The target is a nuclease.

Target sequence: MGTLIDTTDVFGNRITCTHETWMGHISCGHPIMIKNMDAVVDTIQNPEVVYQSSQNPESKVYFKESDTSSYSMYTKVVTRSISNTEGEIVSAWPQKVIKGGIGDEIYHKQD

Starting binder sequence: DEAAAEPASARYQRLSARLLDSGLGPIARRAMRMYRRARRLARRNPSARPYERLMKRLYFKVFAPLLGRIERQQ

Folding the sequences together gives this model.
């Protein structure tokens, strides 16, 4: 099965998510995400902050506060590098606060 | 560019939302719950992995045809 998300993050990297990852891991683990795929895409494209993962140096953790019909919380998206210019989404869910598996801040949106 | 297809992500989200809000939604939700429960069981008991794999296959086999029905209703 193919790729459901194929977008570009704030760093210019290509970020993808497979059908199996979206439906099998993300949506089943966090059913609210089925109606909030657009929040995941937006968080990759326009994050408020991005951290390097404290658990895996090849992973990044993106946050953006989302106010959708489904929730009003941060959308947390975790990616893993495939190469220097490409990554894949491995998990995503809503969170009330910025925490969990985060290391150094590597991007912060300027207001 | 107007003939360009809707991005796969937007199409998938729209159809999935319509499925869940339709009369077919209870079927889809049941398949999701069964797979999610099987995942939790297999996490605690590795001998339940064959059951988890079965529930995963059923979930994917249920979801695609239901999305197809929703798409044809557009």

All structures here are computed rather than measured, so read every effect on binding as a prediction.

The first trial changes binder Y35, in the second helix, to threonine (Y35T), and the variant ranks lower than its parent, the starting design. The tyrosine ring lies against target G24 and C28. Glycine has no side chain, so it leaves a stretch of helix surface that a broad, flat ring can cover. Threonine is much shorter and probably cannot reach across, although the variant is not placed reliably enough to show what it touches. Y35 stays.

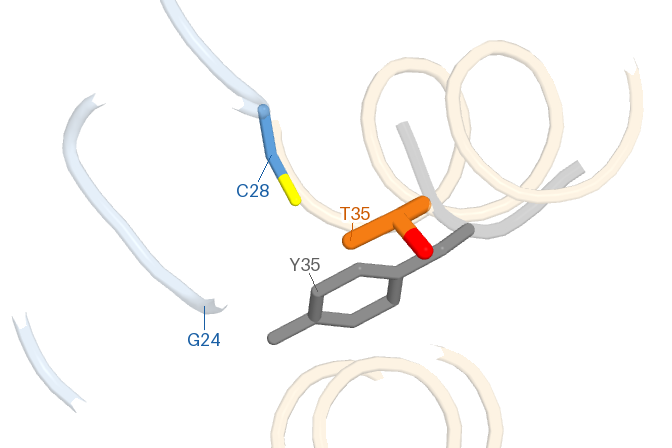
Y35T beside target G24 and C28, with the old side chain in gray, the new one in orange and the target's residues in blue. The close-ups each come from a single predicted structure, whose polar contacts are dashed; the discussion ignores those that don't recur across predictions.

Y12R, in the binder's first helix, is expected to make a much weaker binder. In the parent, Y12 nestles among target L4, H19, W22 and M23 and forms a hydrogen bond with H19. With arginine there, no dependable binding arrangement emerges. These surroundings are largely nonpolar and aromatic, so the likely cost is twofold: the ring's packing is gone, and a positive charge arrives with no acidic partner among those neighbors.

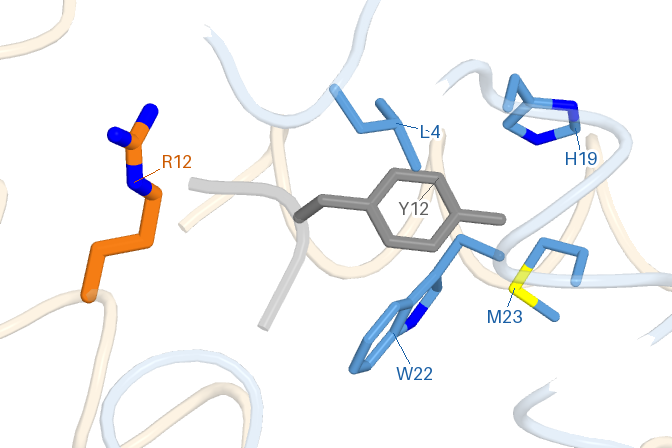
Y12R laid onto the parent's pose, with target L4, H19, W22 and M23.

The next trial combines A8L, R36V and F60N, and it ranks far below the parent. Binder A8 only grazes target T3 and L4, and binder R36 makes similarly light contact with target C28 and P31. F60, in the third helix, is more deeply involved, resting on target H19, E20, M23 and G24. Replacing that ring with a small, polar asparagine is a plausible source of the loss. However, the variant's position on the target is uncertain, and the three changes cannot be judged separately.

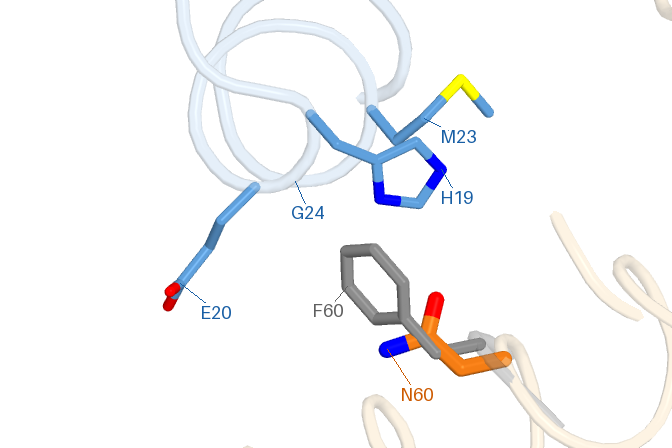
F60N superimposed on the parent's pose, near target H19, E20, M23 and G24.

A3H is expected to help. Position 3 lies in the loop at the start of the binder, and neither alanine nor histidine holds a lasting contact with the target. The gain at the interface appears elsewhere, where binder R36 now donates a hydrogen bond to the backbone of target C28. The contacts do not explain how a change in the loop would bring this about. The A3H design becomes the parent.

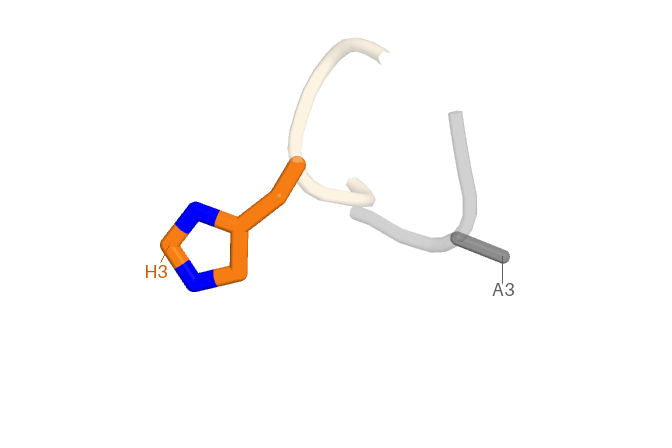
A3H, with the previous binder laid onto the new pose and no target residue near enough to draw.

With A8E, in the first helix, the design ranks lower. The longer glutamate settles against target L4, which alanine only brushed. Binder L20 also picks up target K35, and binder R36 picks up target P31, but binder R29 now sits near target K35, bringing two positive charges together. That repulsion may offset the added packing, though this is only an inference. Extra contacts alone do not guarantee a better design, and the parent keeps A8.

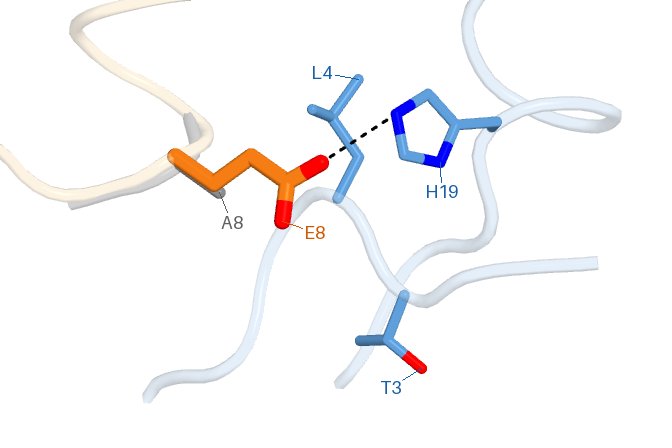
A8E with target T3, L4 and H19.

Together, S9P, A17F and R39E are expected to hurt badly. Binder S9 packs on target M37 and makes a backbone-to-backbone hydrogen bond with L4, in a target strand. Proline has no amide hydrogen to donate and tends to distort a helix, so it could disturb this pairing. Meanwhile, A17F puts a large ring where a methyl group meets target K35, and R39E reverses a charge that, in this parent, only skims target G24, H25, C28 and G29. No reliable complex is predicted, and any of the three could be responsible.

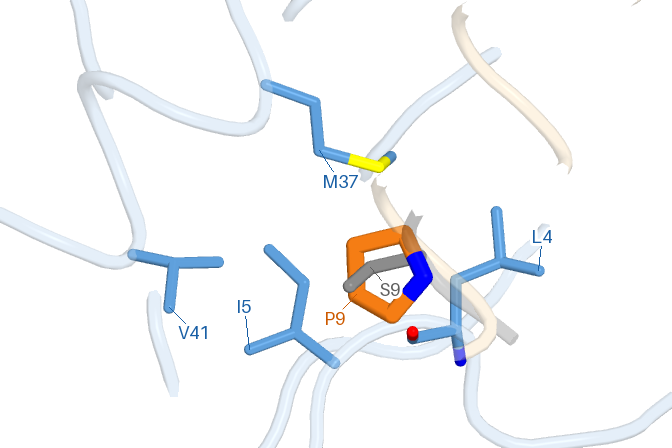
S9P overlaid on the parent's pose, with target L4, I5, M37 and V41.

A variant carrying S9L, A17Y and Y59K also ranks much lower. The first two changes enlarge small residues of the first helix that sit against the target, S9 at L4 and M37, and A17 at K35. The third removes a tyrosine in the binder's third helix that packs on target M23 and C28 while hydrogen bonding to the M23 backbone. Crowding and the lost ring are both reasonable explanations, but without a trustworthy pose or separate variants, this trial cannot choose between them.

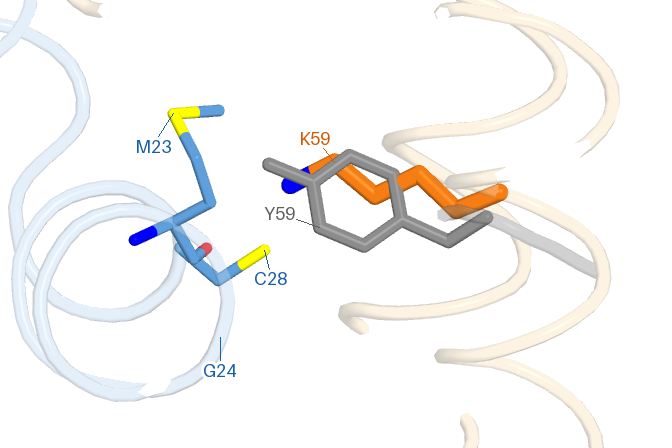
Y59K placed on the parent's pose, next to target M23, G24 and C28.

R39I, on its own, is expected to give a far weaker binder. R39, in the binder's second helix, has only glancing contact with target G24, H25, C28 and G29 in the parent, so the contacts do not account for the size of the drop, and the variant has no well-defined pose. One clue comes from the starting design, where R39 hydrogen bonds to target H25 and the G24 backbone. A long, flexible donor may suit this spot in a way that a short, branched hydrocarbon cannot.

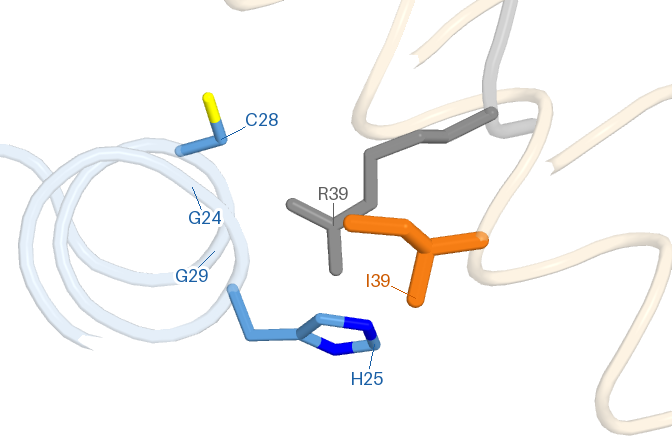
R39I near target G24, H25, C28 and G29.

Changing binder K56 to histidine (K56H) ranks far lower. This lysine, in the third helix, lies along target E20 and forms a salt bridge with it. Histidine is shorter and mostly uncharged at neutral pH, so it is a poor substitute in both reach and charge. The variant's docking is uncertain, which is consistent with the salt bridge helping to hold the binder in place.

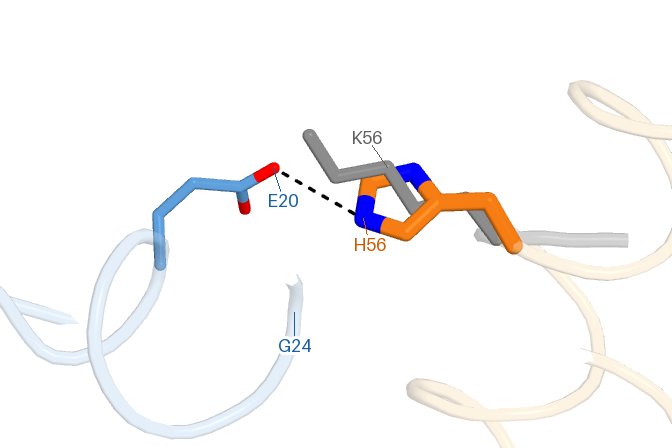
K56H with target E20 and G24.

Y12F, L20I and F60V, made at once, are expected to hurt severely. Y12F keeps the ring among target L4, H19, W22 and M23 but removes the hydroxyl, a hydrogen-bonding group. L20I alters the shape of the binder side chain that meets target I34, and F60V shrinks the one covering target E20, M23 and G24. All three new residues are hydrophobic, yet no convincing complex results. Shape and size probably matter as much as hydrophobicity, though no single change can be blamed.

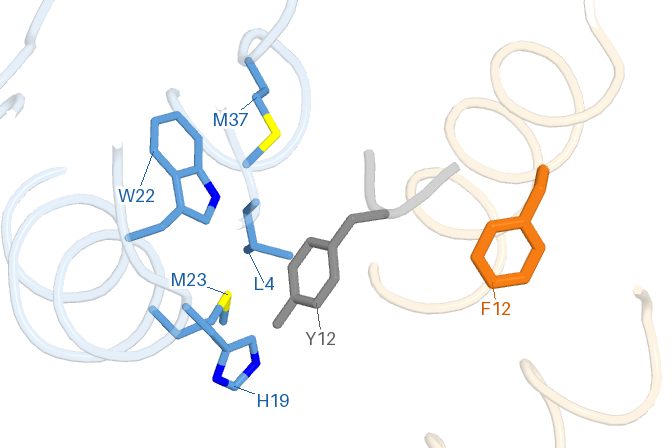
Y12F laid over the parent's pose, among target L4, H19, W22, M23 and M37.

M32W, in the second helix, ranks well below the parent, by a large margin. Binder M32 fits against target C28, P31 and I34, where its slender, flexible side chain can adapt to an uneven surface. Tryptophan is bulky and rigid. It probably does not fit the same space, and the variant finds no clear seat on the target.

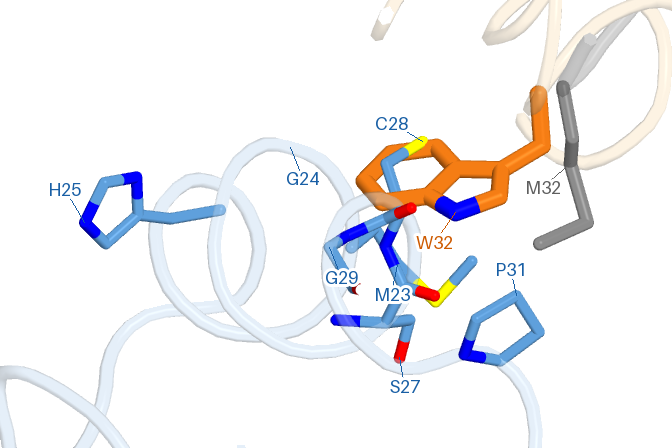
M32W superimposed on the parent's pose, with target residues including S27, C28 and P31.

Y59R is expected to be a much weaker binder. Here position 59 changes alone, giving up the tyrosine's packing on target M23 and C28 and its hydrogen bond to the M23 backbone. Arginine can donate hydrogen bonds too, but it brings a charge to a nonpolar patch and lacks the aromatic ring. As with the earlier variant containing Y59K, the pose is unresolved. Both results fit a preference for an uncharged ring here.

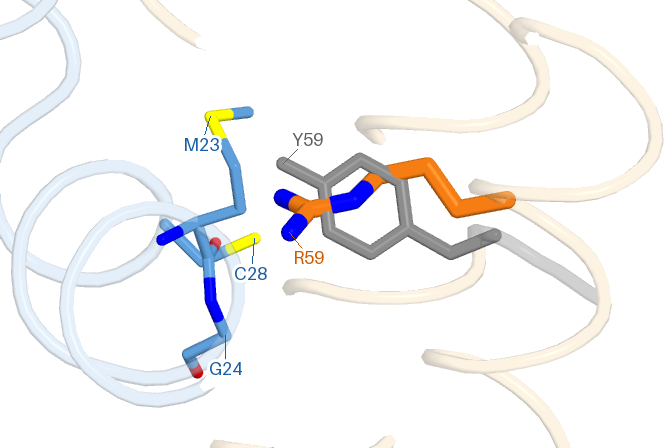
Y59R overlaid on the parent's pose, beside target M23, G24 and C28.

The A17T variant ranks higher. Binder position 17, in the first helix, packs on target K35 both before and after the change, so no new partner explains the gain. Threonine is only a little larger than alanine and may fill the space along the lysine side chain more snugly. The much larger phenylalanine and tyrosine appeared only in lower-ranking combinations, so the size limit is unsettled. T17 joins H3 in the new parent.

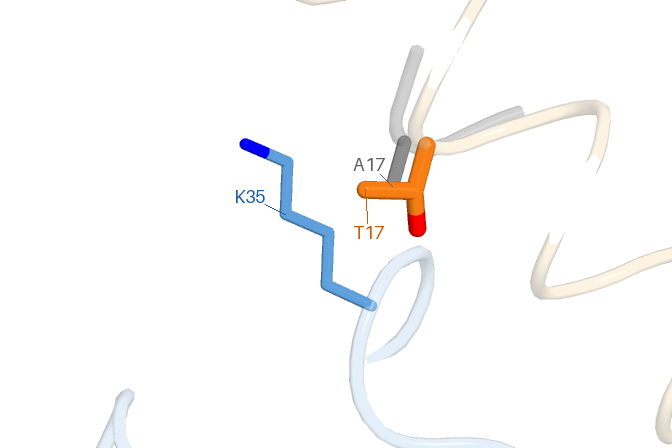
A17T against target K35.

The combination of A8E, Y12F and F63W is expected to make a much stronger binder. E8 packs on target L4, which A8 scarcely reached. In this parent, Y12 touches target L4, W22, M23 and M37 but no longer hydrogen bonds to H19, so its hydroxyl may be dispensable. F12 keeps those neighbors and packs on H19 as well. In the third helix, W63 offers a larger ring to target M23, the same residue that F63 contacted. Elsewhere, binder L20 gains contact with target K35, and binder M32 with target C28.

The overall picture suggests fuller packing, but none of the three changes can take the credit alone. A8E ranked lower by itself on an earlier parent, and Y12F belonged to a combination that ranked far lower, so a change that appears in one poor variant can still be part of a good one. All three are carried forward.

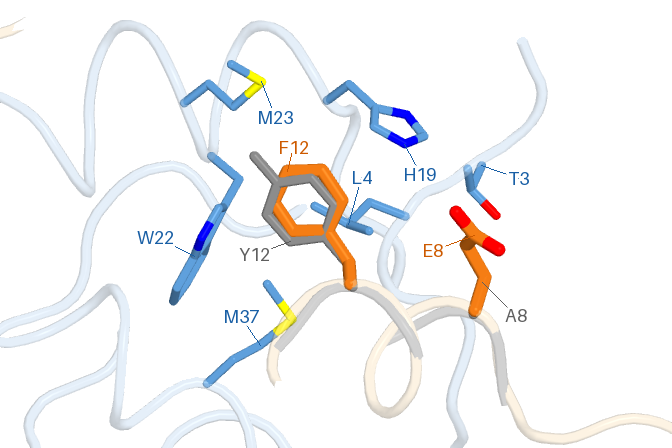
Y12F and A8E with target T3, L4, H19, W22, M23 and M37.

F12S, made on this new parent, ranks far lower. Serine removes the ring that fills the space among target L4, H19, W22, M23 and M37, and the binder can no longer be positioned with confidence. Taken with Y12R, this suggests that the site needs a large, uncharged aromatic side chain: tyrosine and phenylalanine are both accommodated, whereas a small polar residue and a long charged one each cost a great deal.

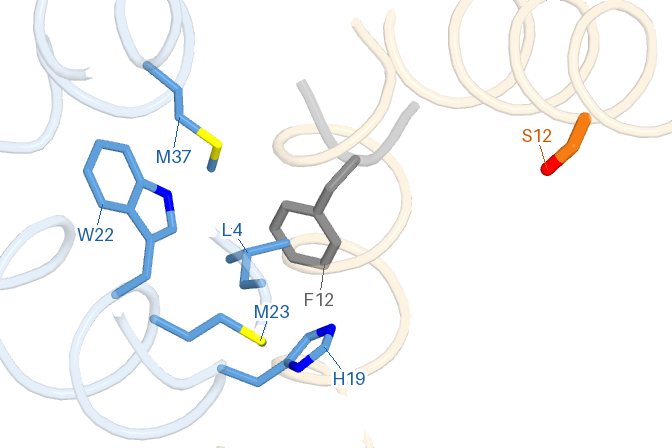
F12S placed on the parent's pose, among target L4, H19, W22, M23 and M37.

Y35R is expected to hurt substantially. Binder R35 still touches target C28 and forms a hydrogen bond to the backbone of target G24, but the ring's packing on G24 is gone. Its neighbors in the second helix suffer too: M32 and R39 lose their packing on target C28, and R36 loses its hydrogen bond to the C28 backbone. Binder W63 gains contact with target I34, while binder R29 comes close to the like-charged target K35. Since threonine also ranked lower here, the flat tyrosine ring seems to help seat this helix on the target. The parent is retained.

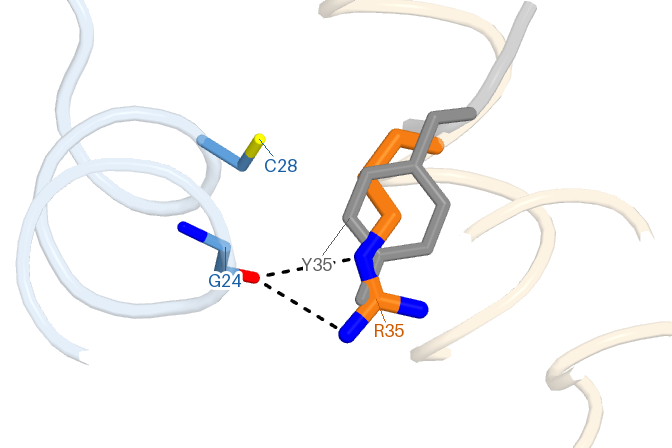
Y35R beside target G24 and C28.

The best design overall carries A3H, A8E, Y12F, A17T and F63W. It ranks far higher than the starting design, and its interface is predicted with confidence.

Final binder sequence: DEHAAEPESARFQRLSTRLLDSGLGPIARRAMRMYRRARRLARRNPSARPYERLMKRLYFKVWAPLLGRIERQQ

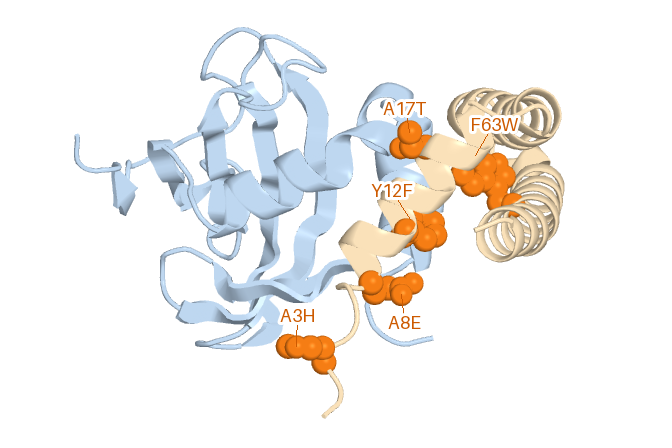
The final complex, with the target in pale blue, the binder in pale orange and the side chains that differ from the start as orange spheres.

For this target, the predictions favor aromatic rings over the helical surface running from H19 to C28. Binder position 12 needs a ring among target L4, H19, W22, M23 and M37. Tyrosine is favored at binder position 35, over target G24 and C28, and at position 59, where it both packs on target M23 and bonds to its backbone. Binder F60 and W63 complete the cover around M23, though neither position was changed alone. Beside these rings, flexible methionine suits binder position 32, against target C28, P31 and I34, and a modest threonine suits position 17, against target K35.

Polar contacts frame this core. The predictions favor lysine at binder position 56, paired with target E20, and arginine at position 39, near target C28. The best design also holds the backbone bond from binder S9 to target L4, the hydrogen bonds from binder Q13 to target K35, M37 and D38, the salt bridge from binder D21 to target K35, and the bond from binder R36 to the target C28 backbone, although none was tested in isolation. The changes to avoid are those that swap the interface rings for small or positively charged residues, put a bulky ring at position 32, or take away the long basic side chains at 39 and 56.